Researcher: A tryptophan sits on a helix in the binding site of our target, a CZB domain-containing protein from Gammaproteobacteria.

The target is: MDHAVWKNTIYRLIDQQHFHEPVSDHAQCRLGKWYFEGQGAELFAHKPGFRELDGPHKRVHESGKAALHAREQGDMKSMVEQLKTMENASMQVVHCIDRLLESA

The starting nanobody is: QVQLQESGGGLEQPGGSLRLSCATSGVTSDILALGWYRQAPGKQRELVATFLAGDPEIYADFVEGRFTISRDNAKNTVYLQMNGLRPEDTAVYYCHALLLDSRTGRRISYWGQGTQVTVSS

Co-folded model of the target and the binder:
Amino acid sequence: MDHAVWKNTIYRLIDQQHFHEPVSDHAQCRLGKWYFEGQGAELFAHKPGFRELDGPHKRVHESGKAALHAREQGDMKSMVEQLKTMENASMQVVHCIDRLLESA
Amino acid sequence: QVQLQESGGGLEQPGGSLRLSCATSGVTSDILALGWYRQAPGKQRELVATFLAGDPEIYADFVEGRFTISRDNAKNTVYLQMNGLRPEDTAVYYCHALLLDSRTGRRISYWGQGTQVTVSS
């Protein structure tokens, strides 16, 4: 599952109130597989930004799932806070990718 | 020698569409990334969308599902389909390639000359 598609799925599930549809953890989406098992690990492991990518990427998935849980509980305040955390972490992911793409 | 040549920019109305193309030539090294950046007047260049080696696609958050990156390997061309254009999308759009020389391990960025996208308010 593409990183951007994964975020959009969270918003769709919240809107539709489909709280039990499974969503992947960060290691199982396309970016996660690339990072842990794929060409990212092979080609970028030594680059600035690669190691720093894992934290924010995990936070996207954790806060997105937490937002779904908060919505299921009717806790709209917590849901909004978790979505804000998710979006801030997503920007950090993109920033880390941009750093990987800088030439030496 | 590596060359990247963008085309497809122009003037559009809000809500309009453009398709940018980037023809690549002279690529004899492994491609680590191939995609698009943009730079608006007075702002820093920023990532829009890119393919990474191993085939994940990364989009900046401001894209919000409006743009789609694609490629035609037979034509050595990468595309950016831009829908739902907004005045804030006004910028010069640059094709970017990051290549790996596997003999030396050096990583080199190549940039096109840019294509102007203008979205009227």

Modeller: Structures and outcomes here are all computed, with nothing measured in a lab. Numbering is sequential along each chain, not an antibody scheme. The binder's CDR2 covers that tryptophan, Trp34, while CDR1 and CDR3 reach target Leu43 and Leu101.

Researcher: Binder Leu52 rests on target Trp34 and Ile97; Ser109 grazes target Leu101 and Ser103. How would you classify p.Leu52Val + p.Ser109Asp?

Modeller: Strongly detrimental, by prediction. No reliable pose emerges, so contacts cannot explain it.

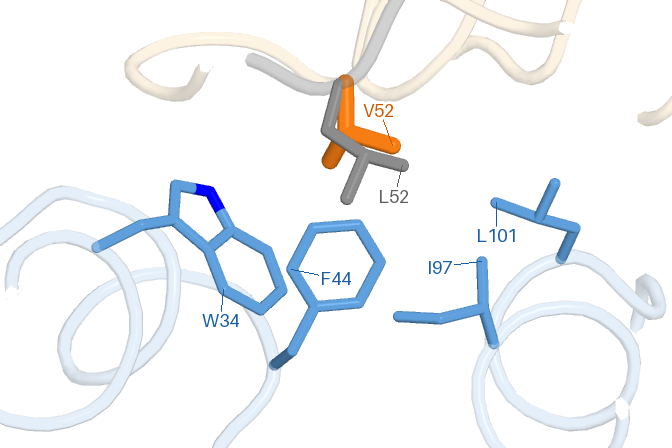
Here p.Leu52Val is overlaid on the starting pose, old side chain gray, new orange, and target Trp34, Phe44, Ile97 and Leu101 blue. Throughout, dashed lines are the polar contacts of just the one model drawn; the description keeps to bonds found in a majority of the models.

Researcher: Binder Ala53 hydrogen-bonds through its backbone to target Trp34. Would p.Ala53Pro + p.Ser109Ala strengthen binding?

Modeller: No, predicted binding stays about the same. The nanobody shifts, and neither new residue keeps a consistent contact. The starting design remains the parent.

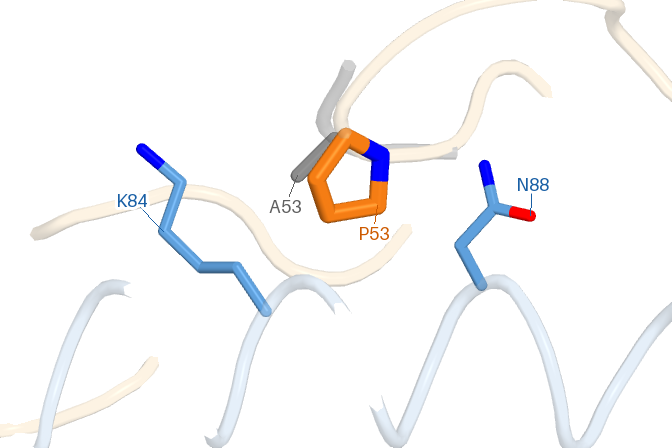
Position 53 with p.Ala53Pro is shown with target Lys84 and Asn88, the old binder overlaid on the new pose.

Researcher: In CDR3, Leu100 has no lasting contact, while Arg107 hydrogen-bonds to the target's His46 and Leu43 backbone and lies against its Lys47. Is binding impaired by p.Leu100Arg + p.Arg107His?

Modeller: Not at all; it's predicted to improve, making this the parent. His107 keeps the Leu43 bond, packs against target Phe44 and Lys47, and hydrogen-bonds to Lys47 and, backbone to backbone, Ala104. Binder Leu98 also gains Phe44. Arg100 only brushes Leu43, so the histidine ring's fit may matter more, though neither replacement is isolated.

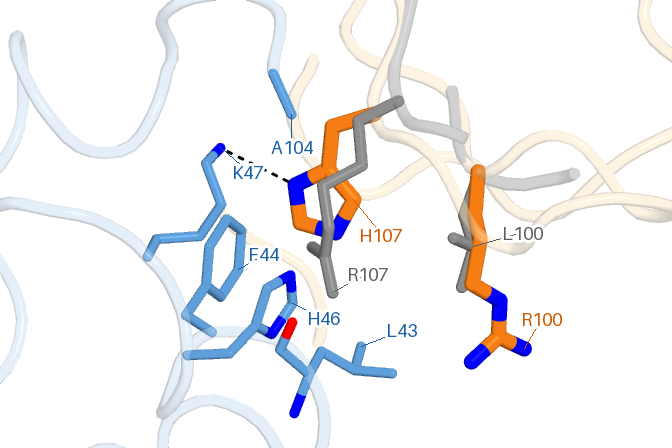
Target Leu43, Phe44, His46, Lys47 and Ala104 appear with p.Leu100Arg + p.Arg107His.

Researcher: Binder Glu57 sits near the like charge of target Asp2, and His107 holds those new contacts. Verdict on p.Glu57Ile + p.His107Leu?

Modeller: Very detrimental in the model. Ile57 makes a backbone hydrogen bond to Asp2. Leu107 touches target Phe44 and Ala104 but loses histidine's hydrogen bonds, which may outweigh any relief from repulsion.

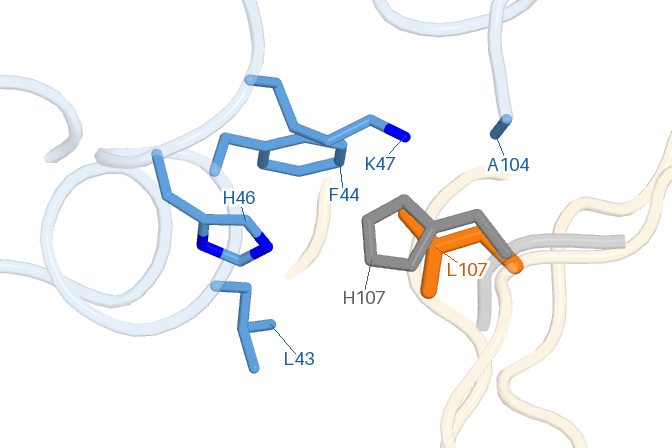
This view shows p.His107Leu with target Leu43, Phe44, Lys47 and Ala104.

Researcher: Leu32 in CDR1 leans on target Leu43, and Leu52 on target Trp34 and Ile97. Is binding worse or better with p.Leu32Trp + p.Leu52Asn?

Modeller: Much worse, as computed, with no dependable pose. Added bulk at 32 or polarity at 52 could be responsible.

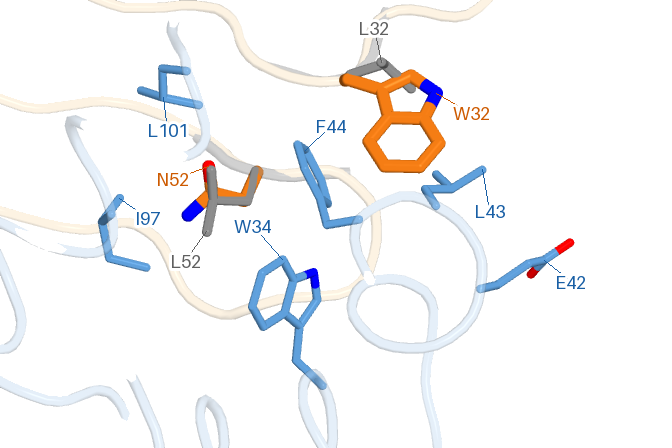
On the parent's pose, p.Leu32Trp + p.Leu52Asn is drawn with target Trp34, Leu43, Phe44 and Ile97.

Researcher: In CDR2, Asp55's backbone bonds to target Arg30, and Tyr59 skims target Ala4 and Val94. Is p.Asp55Trp + p.Tyr59Arg enhancing, neutral or detrimental?

Modeller: Heavily detrimental to predicted affinity. Trp55 spreads over target Met1, Asp2, Arg30, Leu31 and Trp34, while Arg59 stays marginal. Binder Ala33 loses target Leu101 and Leu98 loses target Phe44, so the new packing may compete with the old.

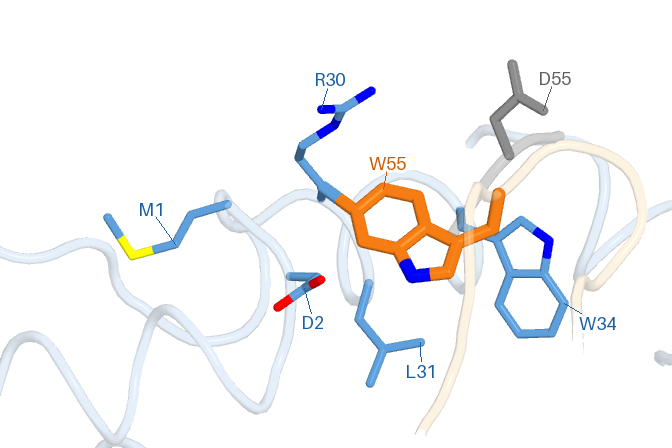
Target Met1, Asp2, Arg30, Leu31 and Trp34 accompany p.Asp55Trp.

Researcher: Binder Ala53 bonds to target Trp34, and His107 to target Leu43, Lys47 and Ala104. Would binding get stronger with p.Ala53Pro + p.His107Asn?

Modeller: No, it's expected to weaken greatly. Pro53 keeps the bond and adds packing on target Gln39, Leu43 and Phe44, but Asn107 makes only glancing contacts. Asparagine probably cannot stand in for the ring.

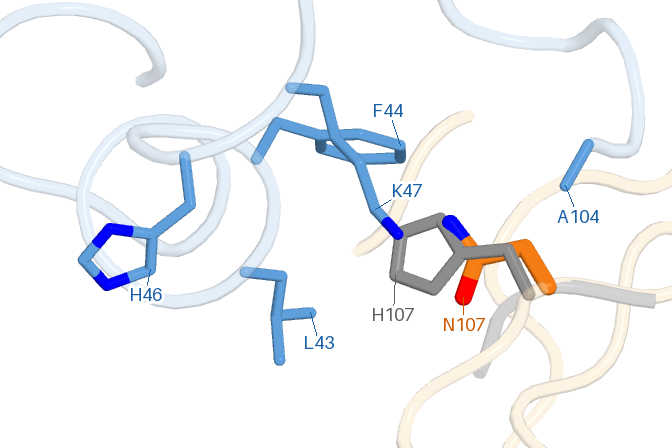
The replacement p.His107Asn appears with target Leu43, Phe44, Lys47 and Ala104.

Researcher: Binder Ala33 sits against target Leu101, and Ala53 still bonds to Trp34. Does p.Ala33Leu + p.Ala53Asn impair binding?

Modeller: Yes, severely, the prediction says. Larger side chains may crowd the interface, but without a trustworthy pose that is conjecture.

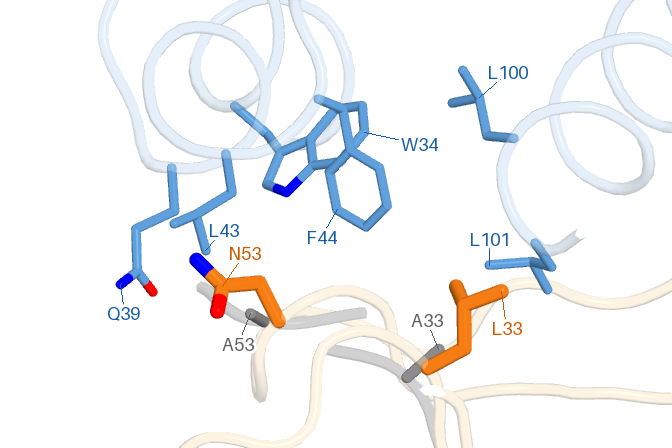
Overlaid on the parent's pose, p.Ala33Leu + p.Ala53Asn appears with target Trp34, Gln39 and Leu101.

Researcher: At those same alanines, what is the verdict on p.Ala33His + p.Ala53Pro?

Modeller: Highly detrimental as modelled, again with no settled pose. Both earlier Pro53 variants have one, which casts suspicion on bulk at 33.

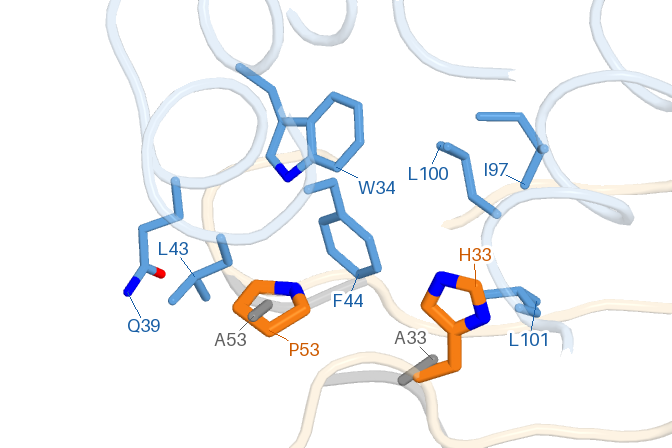
Target Trp34, Phe44 and Leu101 are drawn with p.Ala33His + p.Ala53Pro on the parent's pose.

Researcher: Binder Glu57 still faces target Asp2, and Ser109 now hydrogen-bonds to the target's Leu101 backbone and Ser103. Worse or better with p.Glu57Ile + p.Ser109Ala?

Modeller: Better, by prediction, and this becomes the parent. Ile57 just grazes Asp2, without the repulsion. Ala109 keeps its backbone bond to Ser103, while binder His96 takes over the Leu101 bond and packs there as Ala33 lets go. Binder Pro56 gains target Arg30. Either replacement could be helping.

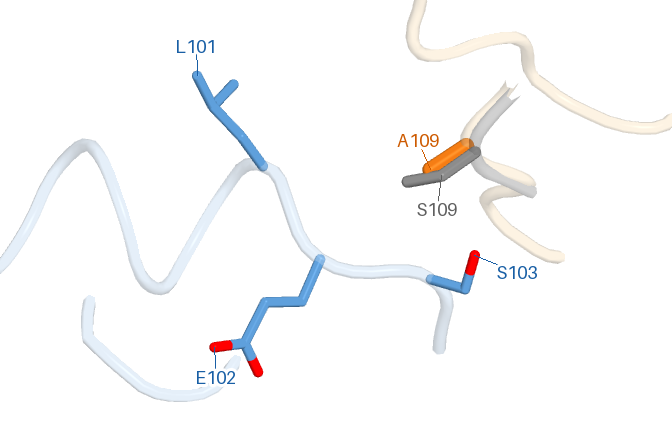
This close-up shows p.Ser109Ala with target Leu101, Glu102 and Ser103.

Researcher: With binder Ile57 near target Asp2 and His107 on target Phe44 and Lys47, how do you classify p.Ile57Glu + p.His107Leu?

Modeller: Strongly detrimental to computed affinity. The like charges meet again. Leu107 contacts target Lys47 and Ala104, but loses Phe44 and the bonds to Leu43 and Lys47. Both changes plausibly hurt.

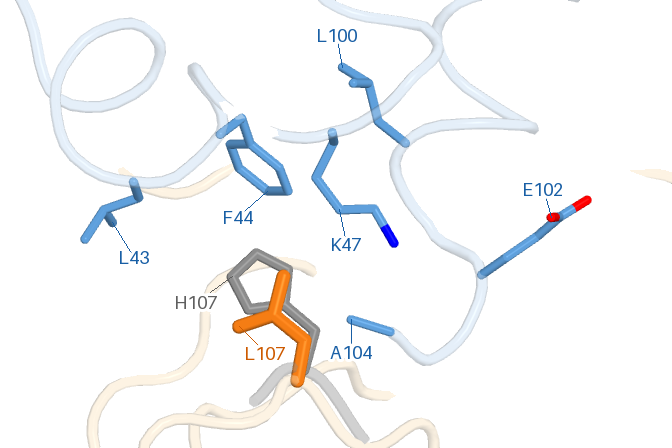
Target Leu43, Phe44, Lys47 and Ala104 are shown with p.His107Leu.

Researcher: Binder Leu32 still rests on target Leu43. Would p.Leu32His + p.Ile57Glu make binding stronger?

Modeller: No, modelled binding weakens sharply. There is no credible pose to interpret, though lost hydrophobic contact and restored repulsion are both possible.

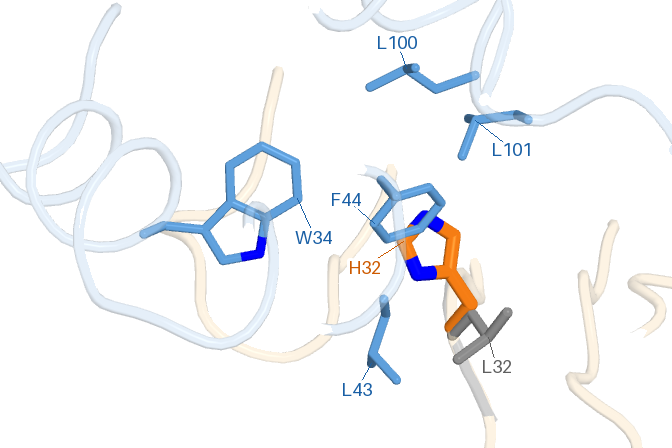
Laid onto the parent's pose, p.Leu32His appears with target Trp34, Leu43 and Phe44.

Researcher: Binder Asp55 now only brushes target Arg30, as binder Arg100 does target Leu43. Is binding impaired by p.Asp55Glu + p.Arg100Tyr?

Modeller: Yes, greatly, in the prediction. Glu55 stays peripheral and Tyr100 finds no stable partner, which explains little. However, His107 loses its packing on target Phe44 and its bond to Lys47, suggesting an indirect cost.

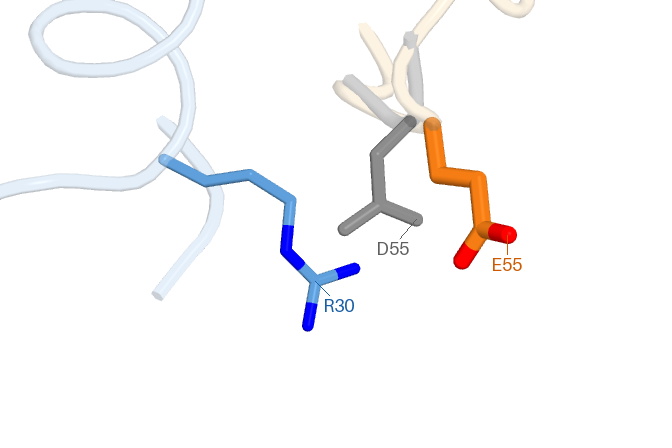
Here p.Asp55Glu is drawn with target Arg30.

Researcher: Binder Leu52 contacts target Trp34 and Ile97, and Leu98 contacts target Phe44 and Leu101. Verdict on p.Leu52Ile + p.Leu98Phe?

Modeller: Very detrimental, as predicted. The nanobody moves, and neither new residue holds a contact. Both remain hydrophobic, so shape probably matters at one position or both.

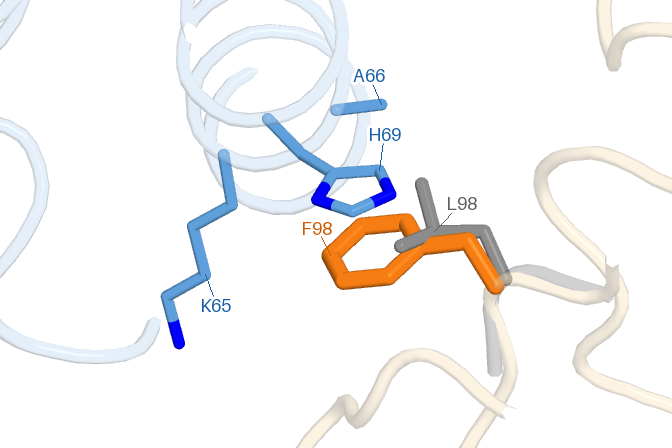
With the old binder overlaid on the new pose, p.Leu98Phe appears with target Lys65, Ala66 and His69.

Researcher: Binder Leu32 meets target Leu43, and Pro56 lies on target Arg30 and Trp34. Is p.Leu32Asn + p.Pro56Leu worse or better?

Modeller: Neither; predicted binding is about unchanged, and the parent stays. Leu56 adds target Leu31, which binder Ile58 gives up, while Asn32 only skims target Leu43 and Phe44. A gain and a loss may cancel.

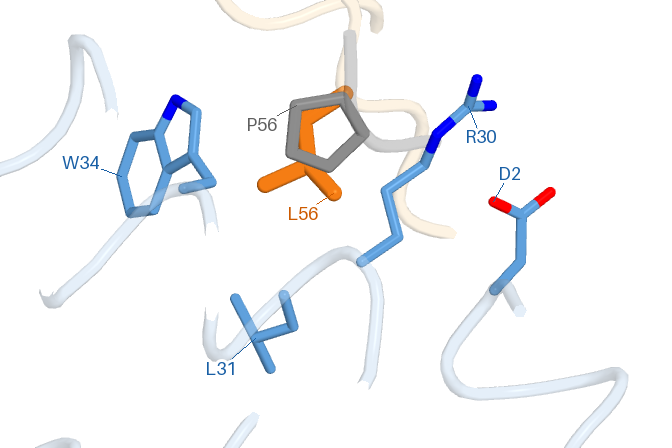
Target Asp2, Arg30, Leu31 and Trp34 accompany p.Pro56Leu.

Researcher: Binder Leu52 and Pro56 both touch target Trp34. How would you classify p.Leu52Met + p.Pro56Leu?

Modeller: Enhancing, in the model, so this is the new parent. Met52 keeps target Trp34 and Ile97 and reaches Phe44 and Leu101 too; Leu56 again adds target Leu31. Flexible, unbranched methionine may suit this hydrophobic patch, though its share isn't isolated.

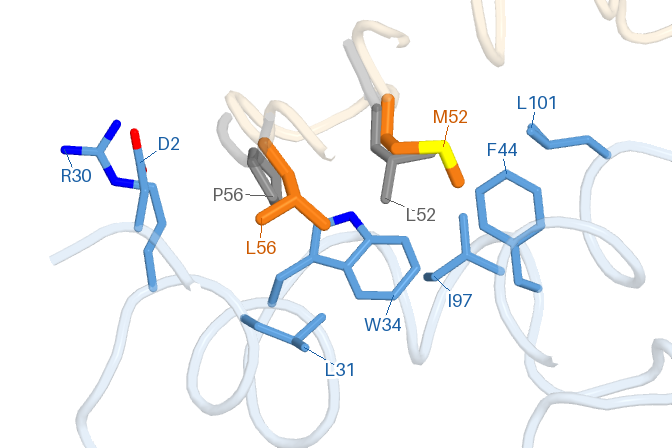
The pair p.Leu52Met + p.Pro56Leu appears with target Arg30, Leu31, Trp34, Phe44, Ile97 and Leu101.

Researcher: Binder Leu56 covers target Arg30, Leu31 and Trp34; His107 holds target Phe44, Lys47 and Ala104. Would p.Leu56Pro + p.His107Asn strengthen binding?

Modeller: No, it's predicted to weaken a great deal. Pro56 retains only Trp34, and Asn107 only the backbone bond to Ala104. New contacts elsewhere apparently cannot compensate.

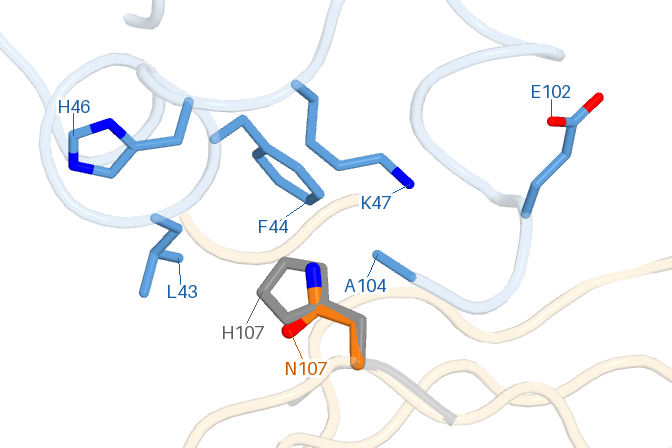
This view shows p.His107Asn with target Phe44, Lys47 and Ala104.

Researcher: Binder Leu56 has those same three partners, and Ala109's backbone bonds to target Ser103. Does p.Leu56Glu + p.Ala109Ser impair binding?

Modeller: Yes, computed binding is weaker, although Glu56 forms a salt bridge with target Arg30 and still touches Leu31 and Trp34. Ser109 reclaims the bond to target Leu101, and binder His96 loses its hold there. That exchange, or a charge beside hydrophobic residues, may be the cost.

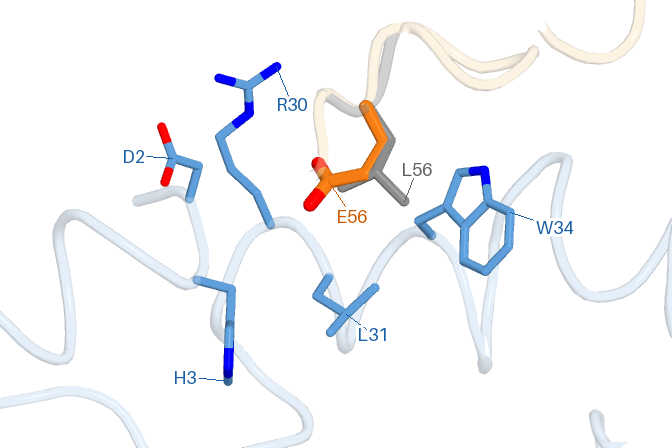
Target Arg30, Leu31 and Trp34 are drawn with p.Leu56Glu.

Researcher: Which design comes out best overall?

Modeller: The one carrying p.Leu52Met + p.Pro56Leu + p.Glu57Ile + p.Leu100Arg + p.Arg107His + p.Ser109Ala. Its predicted binding is far better than the start's, and its interface is modelled with confidence.

Its sequence is: QVQLQESGGGLEQPGGSLRLSCATSGVTSDILALGWYRQAPGKQRELVATFMAGDLIIYADFVEGRFTISRDNAKNTVYLQMNGLRPEDTAVYYCHALLRDSRTGRHIAYWGQGTQVTVSS

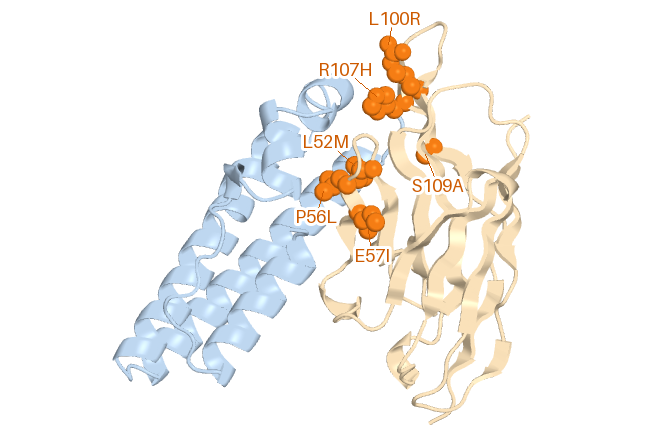
The whole final complex shows the target pale blue, the binder pale orange and the changed side chains as orange spheres.

Researcher: What does this target want from a binder?

Modeller: The predictions favor hydrophobic cover around target Trp34, Phe44 and Leu101, from a flexible methionine at binder position 52 and leucines at 56 and 98. At 107 they favor histidine, which combines ring packing with hydrogen bonding at target Lys47. They also lean toward an uncharged 57 near target Asp2, and alanine at 109, which may leave Leu101 to binder His96. The backbones of binder Ala53 and Gly54 bond to target Trp34 and Gln39, while framework Tyr37 bonds to target Asp98 and framework Asp61 pairs with target Lys7.

Because replacements come in pairs, individual blame is tentative. Still, the predictions argue against leucine or asparagine at 107, valine, isoleucine or asparagine at 52, rings at 32 or 98, and larger side chains at 33 or 55.